# Side-chain changes in a minibinder against a DUF2505 protein

The target was a DUF2505 domain-containing protein from Pseudomonadota.

Target sequence: MTDAMLKRQERHEFSKPVGLVVACWTDEAFLAGMMEAQGSRDVSVTVERPEPGQIHVAITRQVPVKAPALIRSVIGSWLNLTQNDIWQQHADGSWTAVRNAKPKGLAAEGAAQITLAPSSDDATQCEAQISVSSRAPMVADMVEKLMLEDSTKLLLEEFAWIDTHG

Starting binder: SEEIERILREAATEHRQNIREPDPEIVEEFARETGLSLAEGRRELQRQGEIIVEDELRALAAELEEEERRRR

Backbone model:
């Protein structure tokens, strides 16, 4: 019985209509630019729109590993990460996204739930919850902290990037 | 399944290659952290690394098998 899951919640308000926020957050070039500017390499972003009001974003990238020497000696200085975001529009004009992220070759996963709601004519309230878990019993604490820090950094940079480049 | 075996084999190969040929800067950092010589540090880094790889591969196998069950 294990419940080694770390969670974090973030709130942010964009001074932009919700449609613009979603467009930025689901644009291939916009996302690739942000991730490269933040130190990721080999970034690949694919966006599919299977139905109106539903957007699938698939991302692969390498992220730098910030970990003790012992951990980096095993997993390397660059971690291959696969991420999928599924965005859904709702009848009230709000949007939600479910994010899943997995590092290649490690027993860990990250998730986020993002809600965007219009707060006024030109503003959008964002709430996001991040969760991370790892099944590696001897190093789970370190891997979970690494992934939580990366997921939090990514979310905060997405906020800042949309604010300044959107 | 064949896909799970492939994923595990690729992970094992990558992790063990990293342990066998660690970056010199990683060895230097580890030796400094532990108070060991470079030679002792390299040996201990590899020893501890093998333990971590074994645990990580076991955990990854369990995770992949659980994911497969959830999809059925």
């Amino acid at each position: 019985m294990t419940d080694a899951m770390l969670k974090r919640q973030e709130r942010h308000e964009f001074s932009k209509p919700v449609g613009l926020v979603v467009a930025c957050w689901t644009d291939e070039a916009f996302l690739a630019g942000m991730m490269e500017a933040q130190g990721s390499r080999d970034v690949s972003v694919t966006v599919e729109r299977p139905e109106p009001g539903q957007i699938h974003v698939a991302i692969t990238r390498q992220v730098p590993v910030k970990a003790p020497a012992l951990i980096r000696s095993v997993i390397g200085s660059w971690l291959n990460l696969t991420q999928n975001d599924i965005w859904q529009q709702h009848a009230d004009g709000s949007w939600t996204a479910v994010r899943n992220a997995k590092p290649k070759g490690l027993a860990a996963e990250g998730a986020a739930q993002i809600t965007l709601a219009p707060s006024s004519d030109d503003a959008t309230q964002c709430e996001a919850q991040i969760s991370v878990s790892s099944r590696a019993p001897m190093v789970a604490d370190m891997v979970e902290k690494l992934m939580l820090e990366d997921s939090t950094k990514l979310l905060l940079e997405e906020f800042a990037w949309i604010d300044t480049h959107g | 399944s064949e896909e799970i075996e492939r994923i595990l084999r690729e992970a094992a190969t990558e992790h063990r290659q990293n342990i066998r040929e660690p970056d010199p800067e990683i060895v230097e950092e580890f030796a400094r952290e532990t108070g060991l010589s470079l030679a002792e540090g390299r040996r201990e880094l590899q020893r501890q690394g093998e333990i971590i790889v074994e645990d990580e591969l076991r955990a990854l196998a369990a995770e992949l098998e659980e994911e497969e069950r959830r999809r059925r």

All structures and binding changes here were computed, and none was checked by experiment.

## The interface edges and the Met138 contact

On this prediction, A11I with E67A would leave binding about the same as the starting design, which remained the baseline for comparison. In binder helix 1, Ile11 lay against target Gly105 as alanine had, while in helix 3, Ala67 gave up a salt bridge to target Lys102. Binder His15 also lost its hydrogen bonds to the target backbone, and Leu60 gained contact with target Leu106.

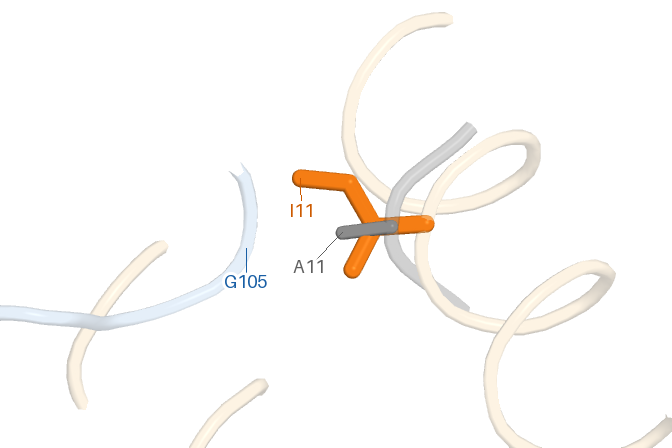
A11I beside target Gly105, with the old side chain gray, the new one orange and target residues blue. In every panel, a dashed line is a polar contact in that particular model; only those that persist from model to model count as bonds in the text.

The E67D variant also came out on par with the baseline in predicted binding and was not kept. Aspartate is shorter than glutamate but carries the same charge, and it preserved the salt bridge to target Lys102.

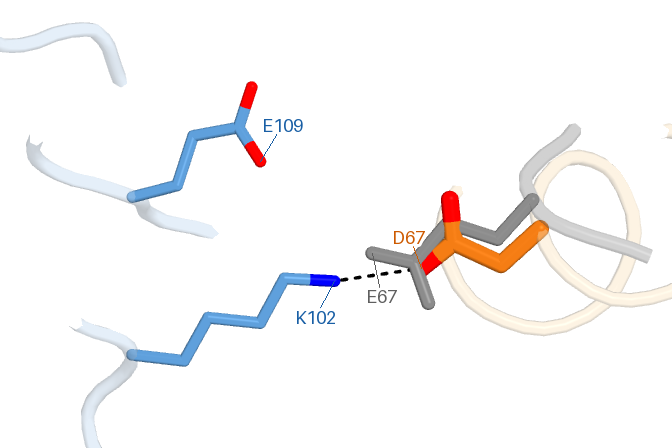
E67D with target Lys102 and Glu109.

As for I51A, it was predicted to tighten binding, and it became the baseline. This helix 3 position touched target Met138 both before and after. With alanine there, binder Asp55 gained contact with target Ala136 and a hydrogen bond to the Met138 backbone, although His15 lost its backbone hydrogen bonds. The smaller side chain may have let the helix settle closer to that target loop.

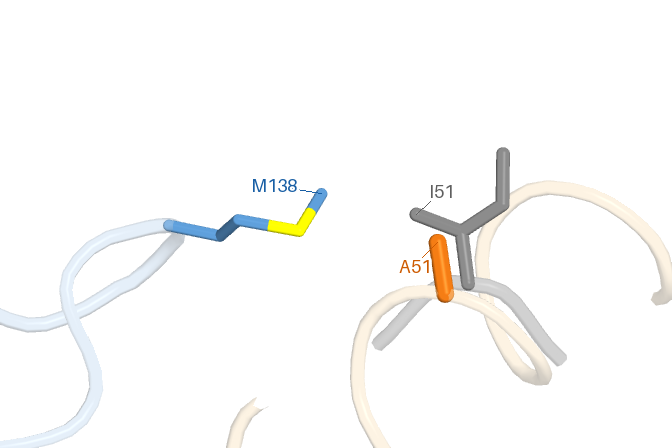
I51A next to target Met138.

Combining E29Q with A51F would weaken binding, by this prediction, so the baseline stood. In binder helix 2, Gln29 traded a salt bridge with target Arg72 for hydrogen bonds to that residue and the backbone of target Ala67. Phe51 still touched Met138, but binder Asp55 and Glu56 lost contact with target Ala136. Renewed bulk at 51 was a plausible cause, though the lost charge could also have mattered.

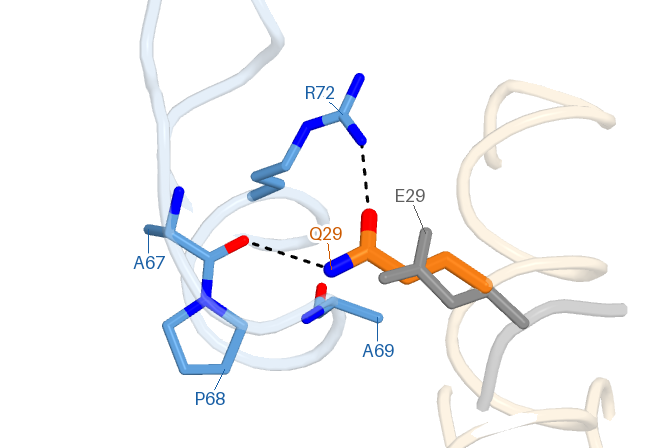
E29Q with target Ala67, Pro68, Ala69 and Arg72.

## The middle of helix 3

The variant carrying V53R and E56D was modelled as a looser binder and was dropped. Val53 had only grazed target Val74, and arginine found no lasting partner. Glu56 had hydrogen-bonded to the backbone of target Ala107, whereas the shorter Asp56 bonded to the backbone of Met138 and Val139. The binder shifted, and its Ile52 lost hydrophobic contacts with target Val74 and Val139. Neither replacement could be blamed individually.

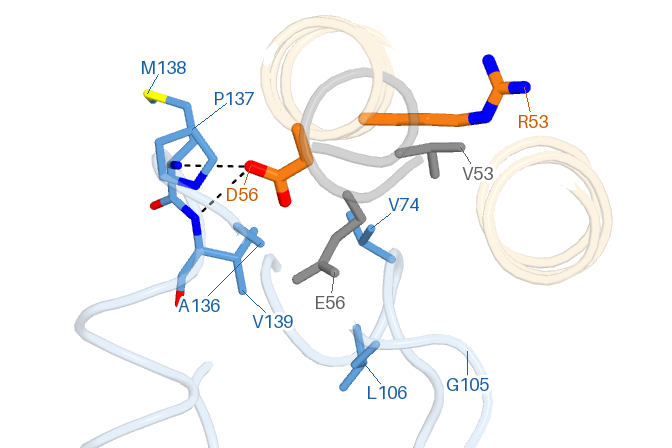
E56D and V53R among target residues including Val74, Leu106, Met138 and Val139.

With G49Y, the binder was expected to hold the target far more loosely, and glycine stayed. Gly49 had sat just within reach of target Leu70 and Val74. Tyrosine pressed against Ser73 and Val74 and hydrogen-bonded to the Ser73 backbone, but binder His15 and Asn18 lost their hold on Val74. The ring probably crowded helix 1 away from the target, costing more than its own contacts were worth.

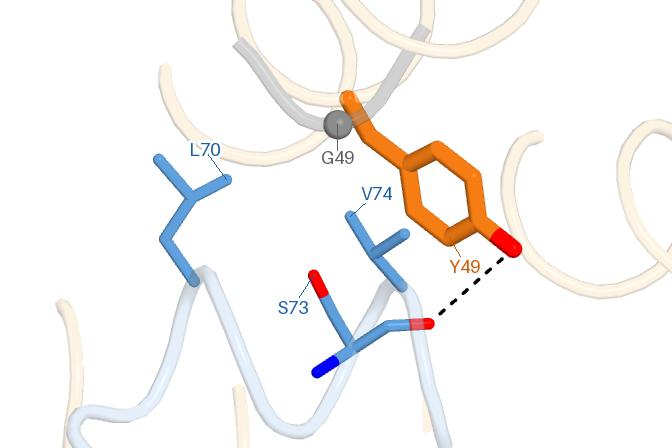
G49Y with target Leu70, Ser73 and Val74.

On this prediction, A51E with L60D would make binding weaker, so neither was kept. Glu51 no longer held target Met138, and Asp60 only brushed Ala136 where leucine had rested on Ala107. The binder moved, and its Asp55 lost the hydrogen bond to Met138. Both replacements put a charge where a nonpolar side chain had met the target, which may explain the result, though their shares were unresolved.

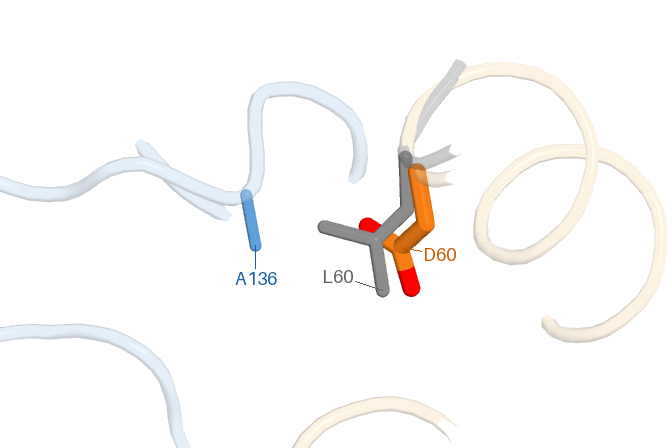
L60D near target Ala136, with the old binder laid onto the new pose.

## Helix 1 and the loop after it

A variant pairing I19L with R70A came out tighter in the prediction, and both replacements entered the baseline. In helix 1, Leu19 lay against target Ser73 where isoleucine had touched Val74. Binder His15 regained its backbone hydrogen bonds, and Val53 returned to target Val74. Position 70, near the end of helix 3, had no lasting target contact as either residue. Leucine may have seated helix 1 better, but it was never tested alone.

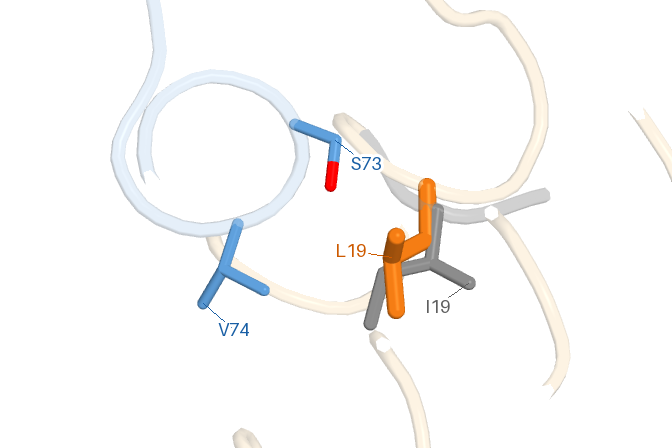
I19L with target Ser73 and Val74.

As for P22I, it was predicted to loosen binding and was set aside. Pro22, in the loop following helix 1, had made no lasting contact with the target. Isoleucine reached target Ser73, but the binder shifted, separating its Leu45 from Ser73 and its Ile52 from Val74. Proline restricts the backbone, so it may have helped hold the helices in place.

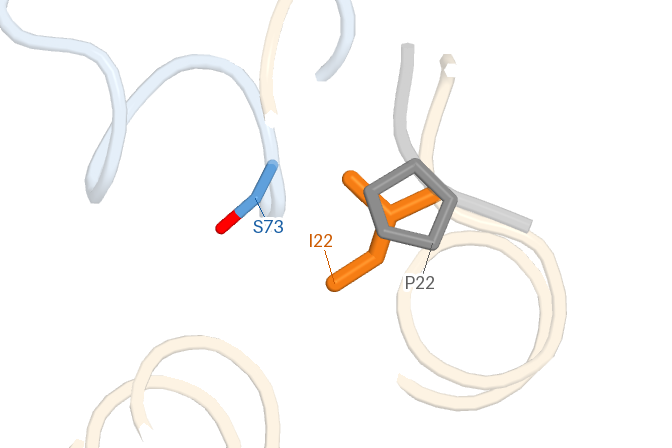
P22I beside target Ser73.

By this prediction, H15Q would make binding much weaker, and histidine was retained. Gln15 still touched target Val74 but lacked histidine's hydrogen bonds to the backbone of Val74 and Gly105. In helix 3, Asp55 and Glu56 also lost their bonds to the target backbone. Since the His15 bonds had disappeared in other variants without a net penalty, the fit of the rigid ring may have mattered more than those bonds.

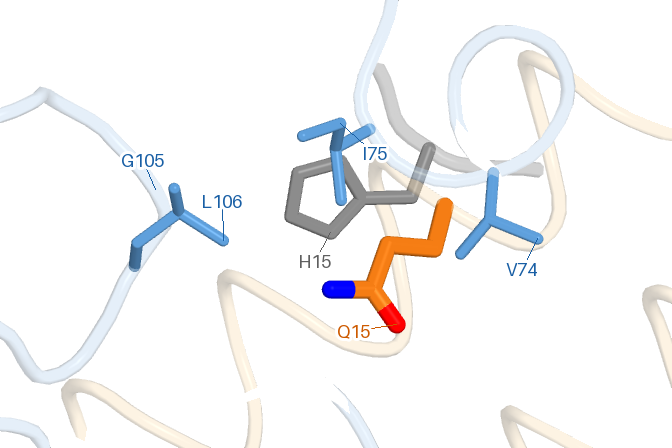
H15Q with target Val74, Ile75, Gly105 and Leu106.

## Helix 3 against the target's loops

The E63R variant was modelled as a far looser binder than the baseline and was discarded. Glu63 had lain against target Ala107 and Arg135, while arginine lay against Arg135 and Pro137. Helix 1 lost contacts with target Gly105, and Ile52 left target Val139. A positive charge was probably ill suited to a patch that already held the target's Arg135 and Lys102.

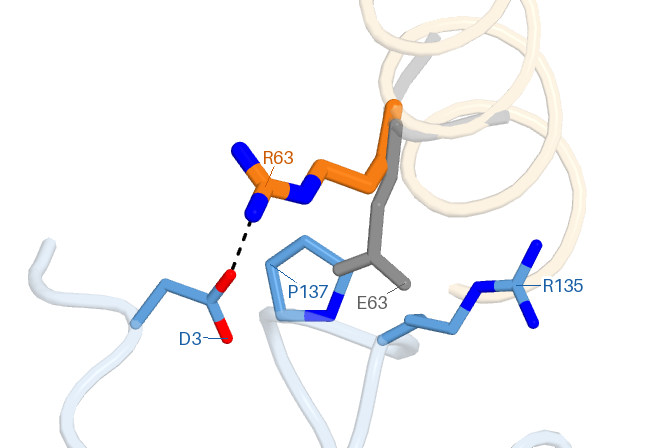
E63R with target Asp3, Arg135 and Pro137, with the old binder laid onto the new pose.

With E56R, predicted binding was also much looser, and the baseline held. Arginine kept the contact with target Leu106 but hydrogen-bonded to the backbone of Gly105 instead of Ala107. Binder Ala11 came away from Gly105, and Leu60 and Glu63 from Ala107. The long, positive side chain seemed to disturb its neighbours' fit along this loop.

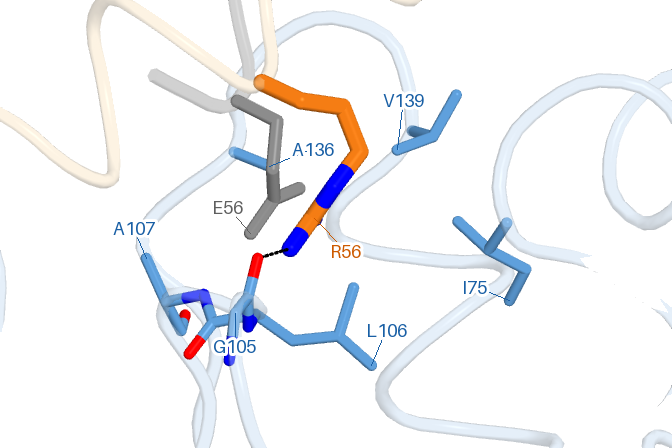
E56R with target residues including Gly105, Leu106 and Ala107.

On this prediction, E56N would make binding stronger, and it was carried forward. Asn56 kept the Leu106 contact and hydrogen-bonded to the backbone of both Gly105 and Ala107, even as binder His15 lost its own backbone bonds. An amide can both donate and accept hydrogen bonds, which likely suited this exposed stretch of target backbone. Shortness alone seemed insufficient, since the similarly sized aspartate had gone to a different loop, albeit alongside V53R.

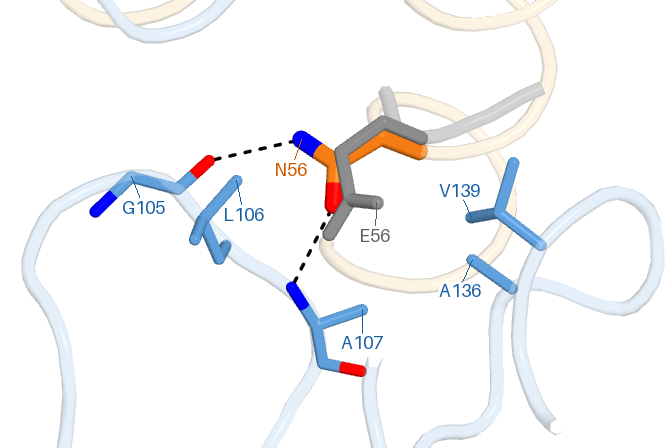
E56N with target Gly105, Leu106, Ala107, Ala136 and Val139.

## Helix 2 and other flanking positions

The I26W variant was computed to bind about as well as the baseline and was not adopted. In helix 2, tryptophan kept isoleucine's contacts with target Arg72 and Ser73 and exchanged Ala69 for Gly76. The site apparently had room for a large ring without rewarding it.

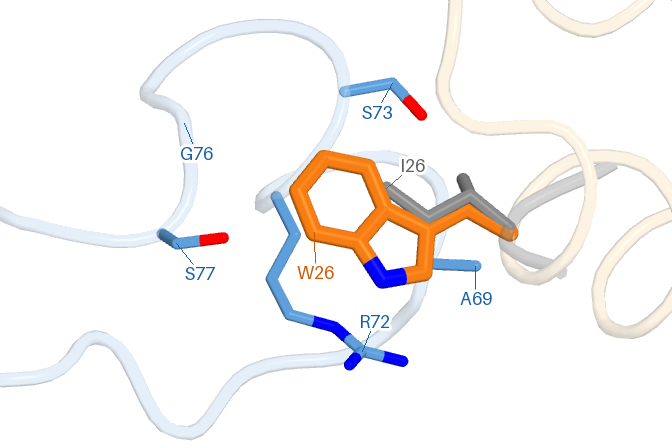
I26W with target Ala69, Arg72, Ser73, Gly76 and Ser77.

As for L60W, it was expected to loosen binding, so leucine stayed in helix 3. Tryptophan touched the same target residues, Gly105 and Ala107, while binder Ala11 lost Gly105 and Phe30 lost target Leu70. The extra bulk may have nudged the binder, though the contacts offered only a partial explanation.

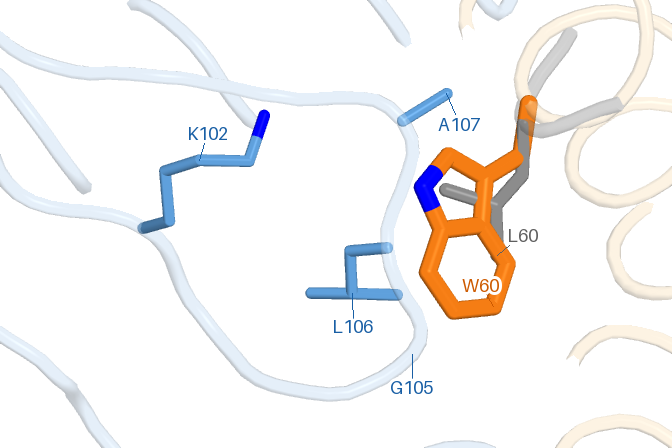
L60W with target Lys102, Gly105, Leu106 and Ala107.

By this prediction, L45Q would make no real difference to binding, and it was not kept. Early in helix 3, glutamine retained leucine's contact with target Ser73 but lost the one with Leu70. That hydrophobic contact seemed dispensable, perhaps because binder Gln48 and Ile52 also covered Leu70.

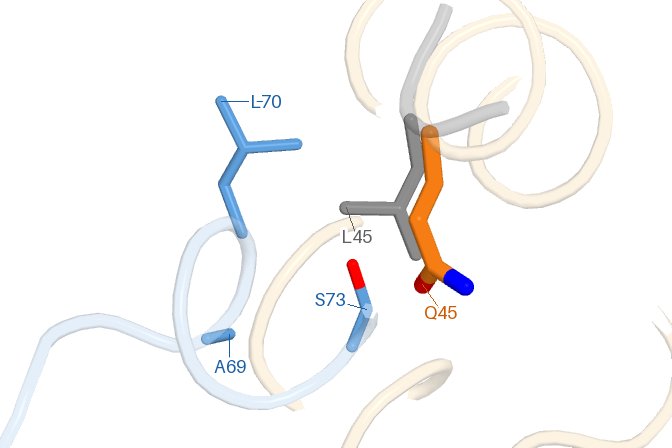
L45Q with target Ala69, Leu70 and Ser73.

The E33N variant was likewise level with the baseline in predicted binding and was left out. Glu33 in helix 2 had only skimmed target Ala69, and asparagine made no lasting contact. Binder Phe30 lost target Leu70, again suggesting some slack at this edge.

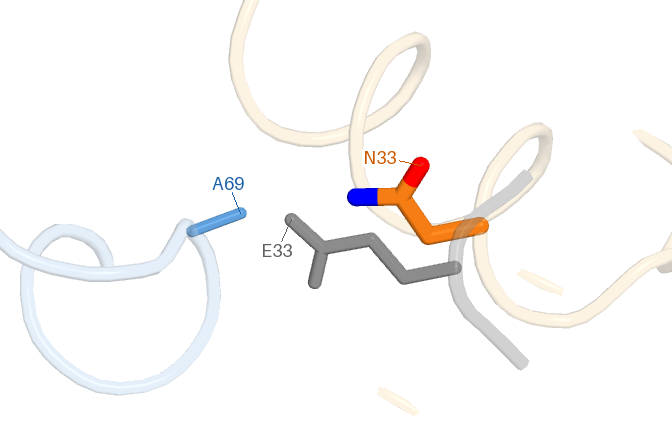
E33N near target Ala69.

With E14F and E29Y together, the binder was predicted to bind far more loosely, and both were rejected. Glu14 in helix 1 had had no regular target partner, while Glu29 had touched target Ala69 and formed the salt bridge with Arg72. Tyrosine could not supply that charge, but the variant could not be placed on the target with confidence, so the cause remained uncertain.

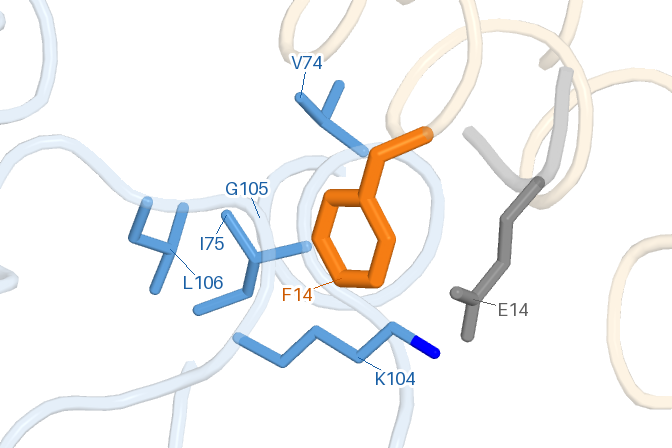
E14F with target Val74, Ile75, Lys104, Gly105 and Leu106.

## The resulting interface

The best design carried I19L, I51A, E56N and R70A. It was predicted to bind far better than the starting design, with a confidently modelled interface.

Final binder: SEEIERILREAATEHRQNLREPDPEIVEEFARETGLSLAEGRRELQRQGEAIVEDNLRALAAELEEEERARR

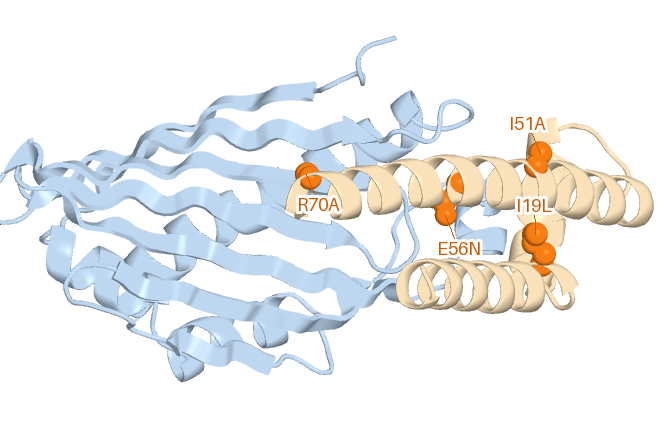
The final complex, with the target pale blue, the binder pale orange and the side chains that differ from the start as orange spheres.

The predictions favored a close fit to three parts of the target. On its helix spanning Ala69 to Ile75, the binder placed His15, Asn18, Leu19, Ile26 and Ile52, mixing hydrophobic packing with a backbone hydrogen bond from Asn18. Histidine was strongly preferred to glutamine at 15, and glycine to tyrosine at 49. Pro22 was worth keeping despite lying off the interface. Glu29 paired with target Arg72, and both variants that removed it fared worse, though each carried another replacement.

At the target's Gly105 to Ala107 loop, the models favored a short, neutral amide at binder position 56 and a medium-sized hydrophobic side chain at 60. At its Arg135 to Val139 loop, they favored a small residue at 51, with Asp55 reaching the Met138 backbone. Binder Glu63 and Glu66 supplied negative charge opposite target Lys102 and Arg135.

Positions 11, 26, 33, 45 and 67 tolerated the replacements tried without improving predicted binding. The changes to avoid, on these predictions, were arginine at 56 or 63, large rings at 49, 60 and probably 51, and new contacts that came at the cost of displacing the rest of the binder.